# Side-chain swaps in a minibinder against an archaeal HEPN domain-containing protein

The target was a HEPN domain-containing protein from Archaea.

Target sequence: MRIDKHIQKSIRFEETMQKLDDENDYETIVEICMLASAHYINASLHKIGRLRIDKDIKHNVLEGFLKREKPFDNSEEVSILIGRLERLRPSHVYGSGKNGEIARVAKECYFKIKQICEGIL

Starting binder sequence: SEESRRAARSFKKAVQHLMEDLGIETWIKEGQDAAAEAIKVAGNPKSTDAEVEKVKQAFLKALADDHDEN

Computed backbone of the complex, before any changes:
């Protein structure tokens, strides 16, 4: 996927996450934070010439790839952040109901990833 | 419960926001169907918590499948 398409998807996800209710929609917020982060990371990998034009790395592979390959200076920090997002996803979260703290942690991870990626792009 | 109904209405609005903000053209047929079903079930006051949870998980899966790195 082209860099501009990745960035566009991330921005659209970010717009939606700002409209949602942290307490009631924390599961949806985690998913969109994860997806928006994955698009920014893939955009950055394309920018530095690490990926072929038609190749992206799936969200659940990014943590290991960044930890192992270290393609840019902040790779370890981004690996930790995307890994945290993956573990917050509904399939990994114990308990049900409302959890605004999970939503806030997910958003924090996303915005830190965005800031790092914007420094590369 | 009233709490459960409020959460279901909130999820319905979340699906509507995602469809509007991402644009209908970014979804494949299966994702559009999952969104429509999620809106229908979450918006129905007669839906059980289990029915709402089922459509929520199906929608979140479709969201990840359709909008991961494609």
């Amino acid at each position: 996927m082209r860099i501009d398409k990745h960035i566009q998807k991330s921005i659209r996800f970010e717009e939606t996450m700002q409209k949602l209710d942290d307490e009631n929609d924390y599961e949806t917020i985690v998913e969109i934070c994860m997806l928006a982060s994955a698009h920014y990371i893939n955009a950055s990998l394309h920018k530095i010439g690490r990926l072929r034009i038609d190749k992206d790395i799936k969200h659940n592979v990014l943590e290991g790839f960044l930890k192992r390959e270290k393609p840019f200076d902040n790779s370890e920090e981004v690996s930790i952040l995307i890994g945290r997002l993956e573990r917050l996803r509904p399939s990994h979260v114990y308990g049900s109901g409302k959890n605004g703290e999970i939503a806030r942690v997910a958003k924090e991870c996303y915005f830190k990833i965005k800031q790092i990626c914007e420094g590369i792009l | 419960s009233e709490e459960s109904r409020r959460a279901a209405r909130s999820f319905k609005k979340a699906v509507q926001h995602l469809m509007e903000d991402l644009g209908i053209e970014t979804w494949i047929k299966e994702g559009q169907d999952a969104a429509a079903e999620a809106i229908k079930v979450a918006g129905n006051p007669k839906s059980t918590d289990a029915e709402v949870e089922k459509v929520k998980q199906a929608f979140l899966k479709a969201l990840a499948d359709d909008h991961d790195e494609n």

All structures and binding outcomes described here were computed, not measured.

Step 1. Against the starting design, H67Y was predicted to give a better binder. On the binder's third helix, His67 had rested on target Phe13 and made a backbone hydrogen bond to His39. Tyr67 instead packed against target Leu35, Ala38, His39, Lys58 and His59, and hydrogen-bonded to Asn42 and the Ile57 backbone. A longer aromatic side chain with a polar tip apparently suited this partly polar site. That seemed to outweigh the loss of binder Asp68's packing on target His59, and of salt bridges from binder Glu3 and Glu69 to target Lys98 and Lys58. The variant became the running best.

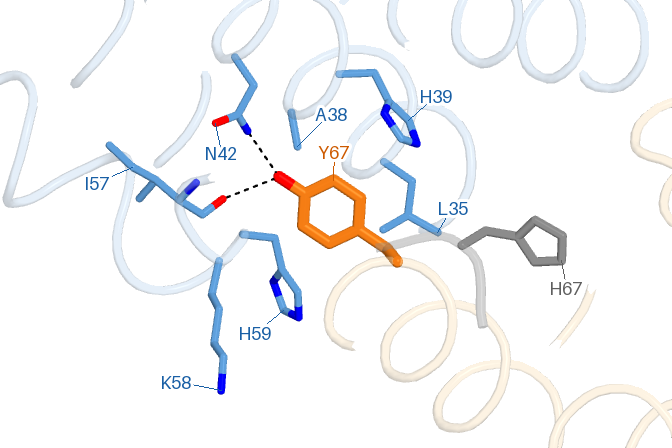
H67Y, with the old side chain gray, the new one orange and target residues blue, including Leu35, His39, Asn42 and Ile57. Only one of the repeated predictions is pictured each time, with dashes for its possible hydrogen bonds; a bond that most other predictions lack is treated as absent in the text.

Step 2. With Y67I installed, the binder was predicted to be inferior. Ile67 kept no steady contact with the target. Short, branched and without a hydroxyl, isoleucine could presumably replace neither the ring's packing nor its hydrogen bonds. Tyr67 stayed.

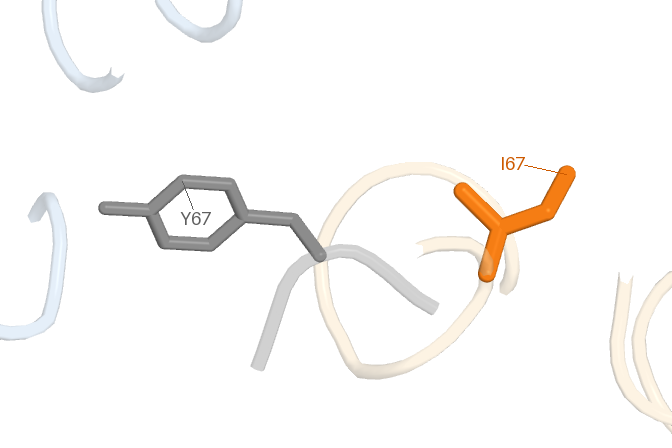
Y67I, with the old binder laid onto the new pose and no target residue near enough to draw.

Step 3. Variant A7G/F11I/L63S showed a large loss in predicted affinity and was dropped. It had no reliable pose, so its contacts could not be read. In the first helix, binder Ala7 and Phe11 had only grazed the target, whereas Leu63, in the third, had packed on target Phe13 and Leu35. Serine may have left that hydrophobic patch uncovered, and glycine may have loosened the helix, but the effects could not be separated.

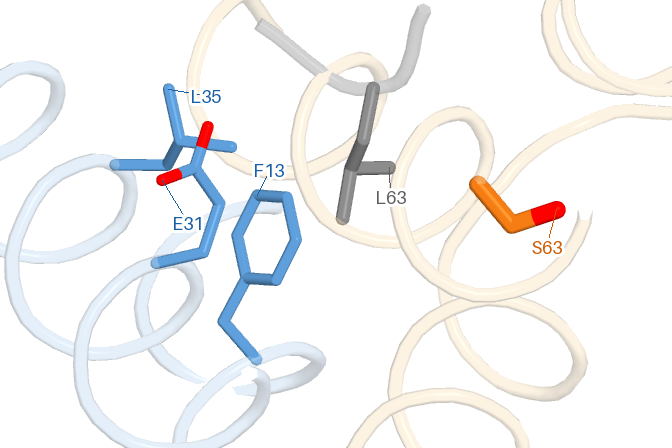
L63S laid onto the earlier design's pose, beside target Phe13, Glu31 and Leu35.

Step 4. When H17Y was assessed, the binder was predicted to perform much like the running best. Tyr17, in the first helix, lay against target Lys19 just as His17 had. Either ring could evidently cover the lysine's aliphatic stem, and the swap was not kept.

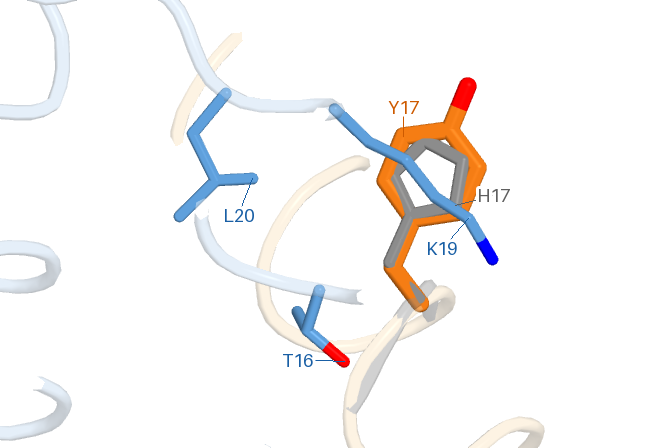
H17Y near target Thr16, Lys19 and Leu20.

Step 5. With M19Q in place, the modelled binder engaged the target about as well as the running best. Neither methionine nor glutamine at this first-helix position touched the target steadily, which probably explained the indifference. Met19 remained.

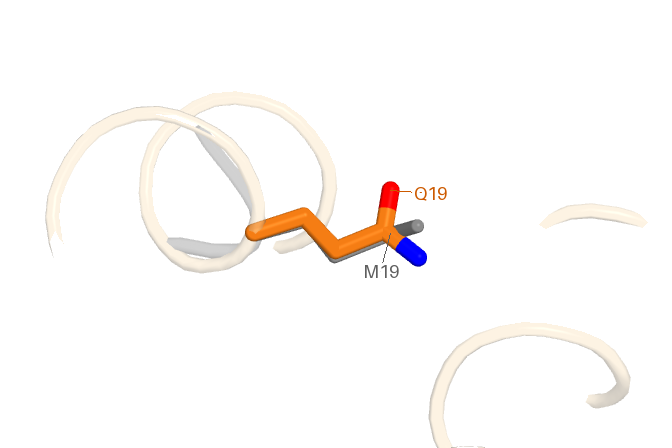
M19Q, with no target residue close enough to be drawn.

Step 6. Against the running best, L18Q/E53L/L63F was predicted to give a far poorer binder, and no dependable pose emerged. Binder Leu18 had sat among target Phe13, Thr16 and Ile32, a largely nonpolar setting likely to disfavor an amide. Phenylalanine added bulk where binder Leu63 had met target Phe13 and Leu35. Any benefit from removing binder Glu53's charge near target Glu27 was hidden, and all three swaps were discarded.

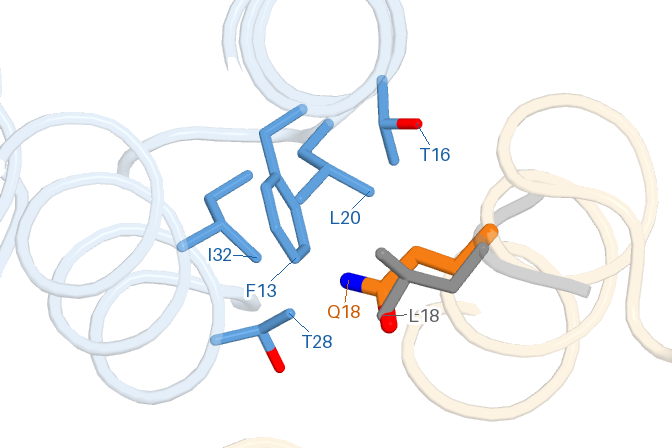
L18Q among target Phe13, Thr16, Leu20, Thr28 and Ile32.

Step 7. With F11V/E53D/L63H installed, the binder was expected to be far inferior, and it could not be placed with confidence. Binder Phe11 had merely brushed target Asp25 and Thr28, and aspartate preserved the charge at position 53. A polar histidine in place of Leu63, facing target Phe13 and Leu35, was a plausible but unproven cause. The running best stood.

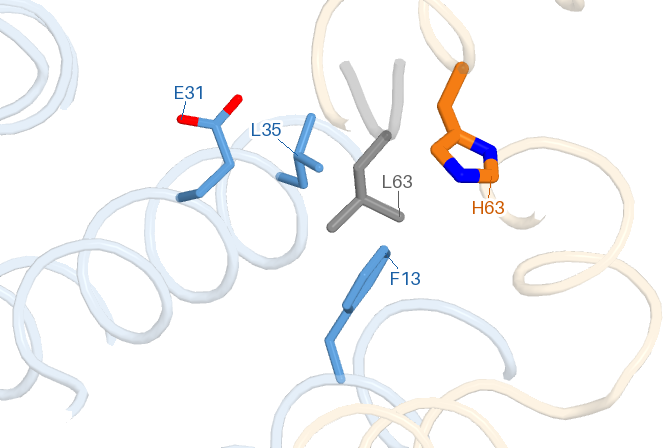
L63H laid onto the earlier design's pose, with target Phe13, Glu31 and Leu35.

Step 8. Variant E20V showed essentially no change in predicted affinity. This first-helix position had no lasting target contact before or after, so exchanging a charge for a nonpolar group apparently mattered little. Glu20 was retained.

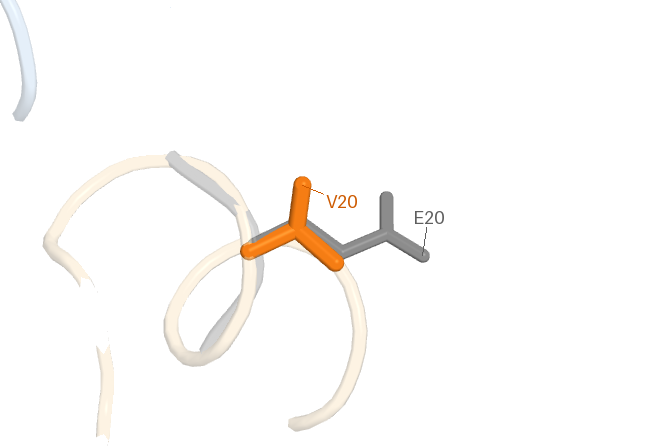
E20V, with no target residue within drawing range.

Step 9. On assessment, A14H/L22I/A64Q was predicted to fall far short of the running best, and it yielded no trustworthy pose. Binder Ala14 had packed on target Leu20, and binder Leu22 on target Arg12 and Phe13, while binder Ala64 had lightly touched the surface around target Leu35 and His59. Enlarging both alanines may have crowded the interface, and isoleucine's branching may have altered the fit. None was kept.

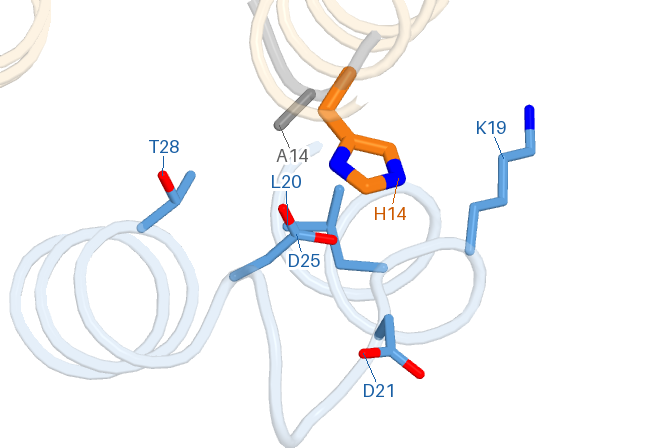
A14H beside target Lys19, Leu20, Asp21, Asp25 and Thr28.

Step 10. With A14S/L18W/L60Y in place, the target was predicted to be engaged far worse than by the running best. Binder Ser14 met target Thr28 instead of Leu20, and binder Trp18 added Thr28 to the leucine's former partners. In the third helix, Tyr60 kept Leu60's packing on target Glu27, Thr28 and Glu31, reached Pro90 and hydrogen-bonded to Thr28. Binder Ala64 also settled on target His59. However, binder Leu63 lost target Phe13 and Leu35, and binder Gln57 lost its hydrogen bond to target Glu27. The large rings may have gained local contacts by displacing their neighbors. The variant was set aside.

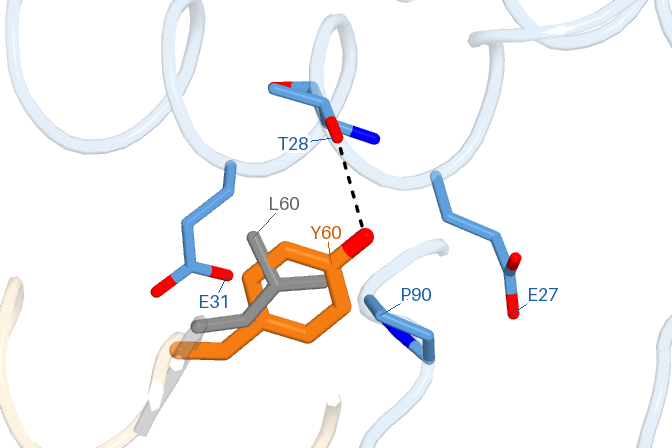
L60Y against target Glu27, Thr28, Glu31 and Pro90.

Step 11. Against the running best, L18E/Q57S/L60F was predicted to give a much poorer binder, with no reliable pose. Glutamate at binder position 18 would have brought a charge to target Phe13 and Ile32, probably at a high cost in lost hydration. Serine shortened the side chain that had bonded to target Glu27, and phenylalanine enlarged its neighbor at position 60. No swap could be singled out, and none was kept.

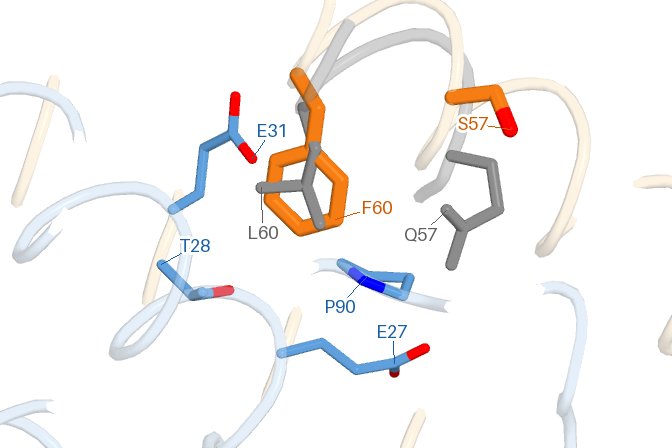
L60F and Q57S near target Glu27, Thr28, Glu31 and Pro90.

Step 12. With L18R/L22I/Y67L installed, the binder was predicted to be far inferior and was rejected. Its placement was uncertain. The swaps altered both binder leucines that had packed on target Phe13, making one position charged, and removed the ring and hydroxyl of binder Tyr67. Disturbing both patches at once probably left too little to hold the pose.

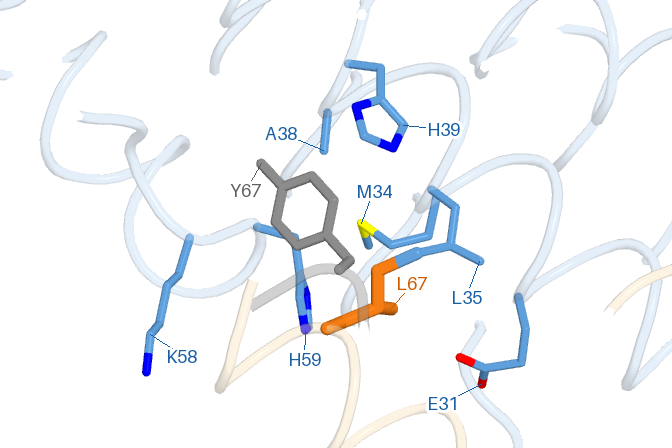
Y67L with target Leu35, Ala38, His39, Lys58 and His59 among the residues drawn.

Step 13. Variant Q57E showed about the same predicted affinity as the running best. Binder Glu57 gave up the glutamine's hydrogen bond to target Glu27 and packed on target His92 instead. The new contact may have offset the old, or neither mattered much. Gln57 stayed.

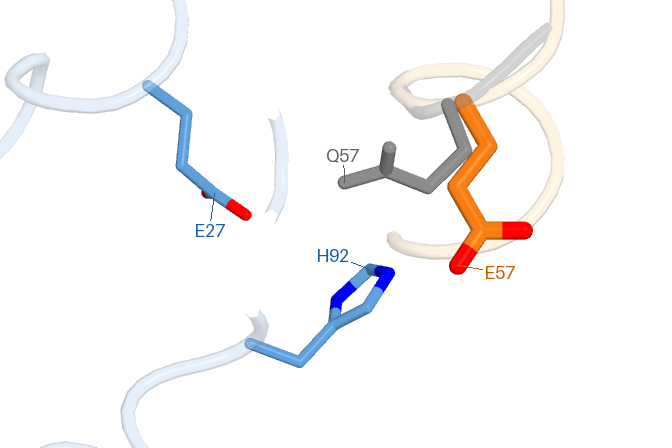
Q57E with target Glu27 and His92.

Step 14. When A7M was assessed, the binder was expected to match the running best. Binder Met7 packed on target Asn24, which alanine had only skimmed. A flexible nonpolar chain on this polar loop residue seemed to add little, and it was not adopted.

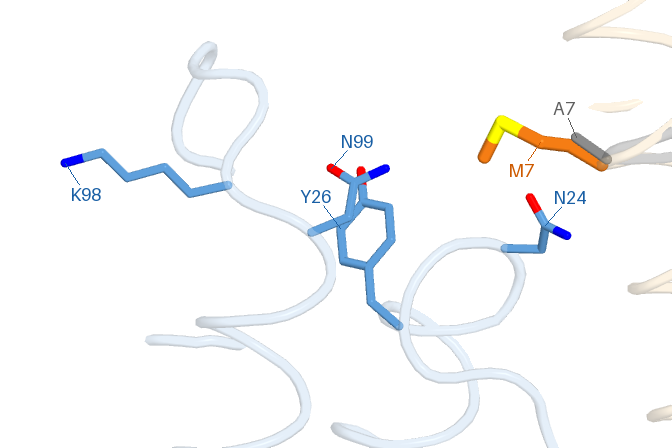
A7M near target Asn24, Tyr26, Lys98 and Asn99.

Step 15. With A7N/F11N/K56H in place, the modelled binder engaged the target worse than the running best. Both asparagines made only glancing contact, around target Asn24 and Asp25. In the third helix, His56 hydrogen-bonded to target Thr28 but forfeited Lys56's salt bridge with target Glu27. Binder Ser10 and Ala14 also stopped packing on target Asn24 and Leu20, respectively. The lost charge pair and a loosened first helix could both have contributed, and the swaps were dropped.

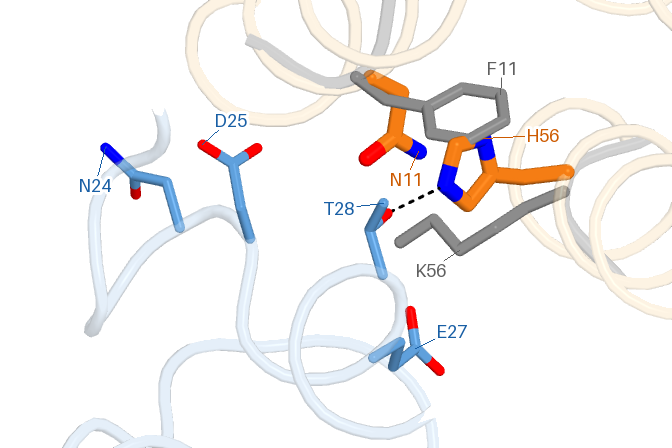
F11N and K56H beside target Asn24, Asp25, Glu27 and Thr28.

Step 16. Against the running best, F11Y/L18W/L63A was predicted to give a far poorer binder, which could not be positioned with confidence. Tyrosine was a modest change at the binder's peripheral position 11. The other swaps enlarged one leucine that had packed on target Phe13 and truncated another, perhaps creating both crowding and a gap. The running best was unchanged.

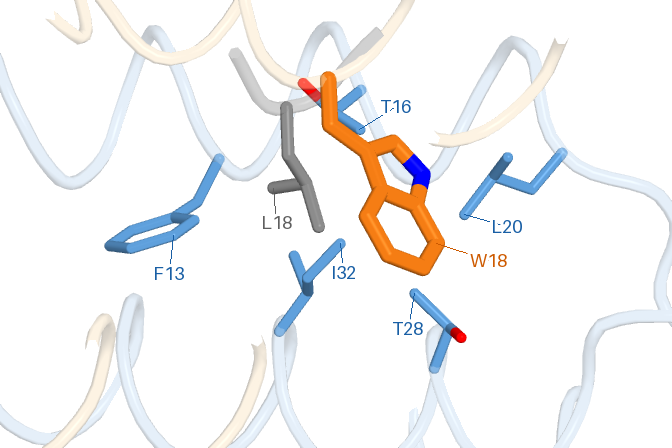
L18W among target Phe13, Thr16, Leu20, Thr28 and Ile32.

Step 17. With A14I/H17I/L60N installed, the binder was predicted to be much inferior. Binder Ile14 still packed on target Leu20, but binder Ile17 only grazed target Thr16 and Lys19. Binder Asn60 hydrogen-bonded to target Thr28 and packed on Thr28 and Glu31, but no longer on Glu27. Binder Ser10 lost target Asn24 and Asp25, and binder Leu22 lost target Arg12. These losses suggested that the first helix had shifted, and the variant was discarded.

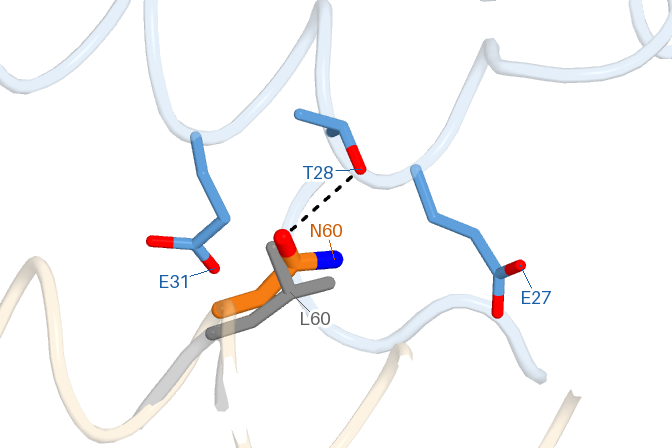
L60N against target Glu27, Thr28 and Glu31.

Step 18. Variant N44D/E53D/N70Q showed a gain in predicted affinity and became the running best. Binder loop position 44 remained free of steady target contact, and the terminal Gln70 only brushed target Met1. Binder Asp53, although shorter than glutamate, still lay near the like-charged target Glu27. Binder Asp68 gained a hydrogen bond to the backbone of target His59, which may have helped. The contacts did not otherwise explain the gain or assign it to one swap.

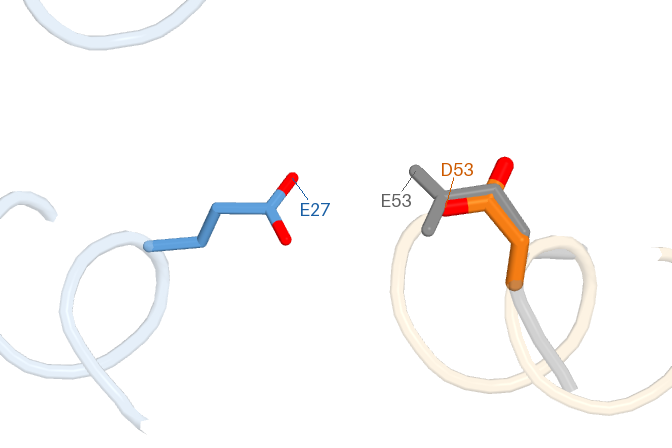
E53D beside target Glu27.

Step 19. On assessment, R6S/L22Y/Q57N was predicted to underperform the running best and was not kept. Binder position 6 still only skimmed target Asn24, while binder Tyr22 kept target Arg12 and Phe13 and added Lys9. Binder Asn57, shorter than glutamine, lost the hydrogen bond to target Glu27, and binder Asp68 lost its bond to the target His59 backbone. These losses may have outweighed the added packing and binder Asp53's move away from target Glu27.

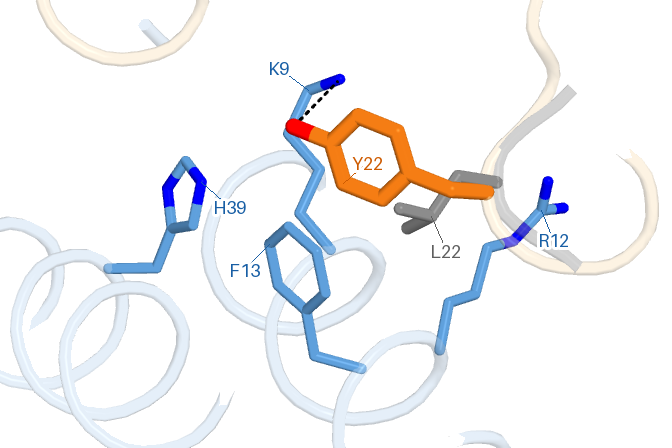
L22Y with target Lys9, Arg12, Phe13 and His39.

The best design overall came from step 18 and carried N44D/E53D/H67Y/N70Q. It had a confidently modelled interface and was predicted to bind better than the start.

Final binder sequence: SEESRRAARSFKKAVQHLMEDLGIETWIKEGQDAAAEAIKVAGDPKSTDAEVDKVKQAFLKALADDYDEQ

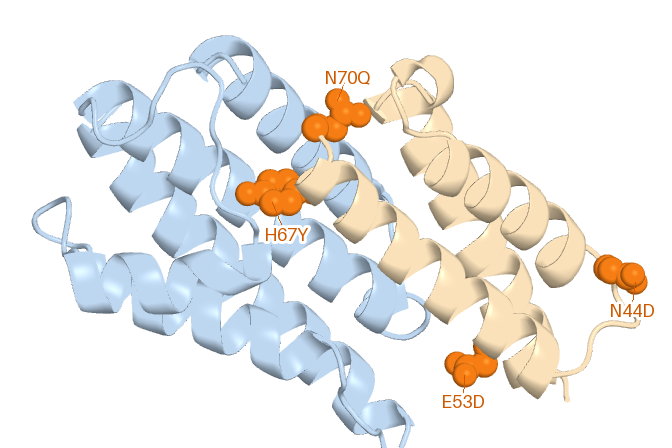
The whole final complex, with the target pale blue, the binder pale orange and side chains that differ from the start as orange spheres.

The predictions most clearly favored tyrosine at binder position 67, with its ring packed around target Leu35, His39 and His59 and its hydrogen bonds reaching Asn42 and the Ile57 backbone. They also favored keeping medium-sized nonpolar side chains on the binder: Leu18 against target Phe13 and Ile32, Leu22 against Arg12 and Phe13, and Leu60 against Glu27, Thr28 and Glu31, with a small Ala14 on Leu20. Every variant that replaced Leu63 also fared badly, although that residue was not among the final design's main contacts. The evidence for Ala14 and these leucines came only from combined swaps.

Around that packing, the favored design paired binder Lys56 and Gln57 with target Glu27, binder Asp21 with target Thr16 and Lys19, binder Ser10 with target Asp25, and binder Asp68 with the target His59 backbone. Binder positions 7, 17, 19, 20 and 57 each tolerated a single swap without gain. The predictions argued against charged, polar or bulky replacements for the leucines, against an aliphatic residue at position 67, and against gaining new contacts at the expense of established ones.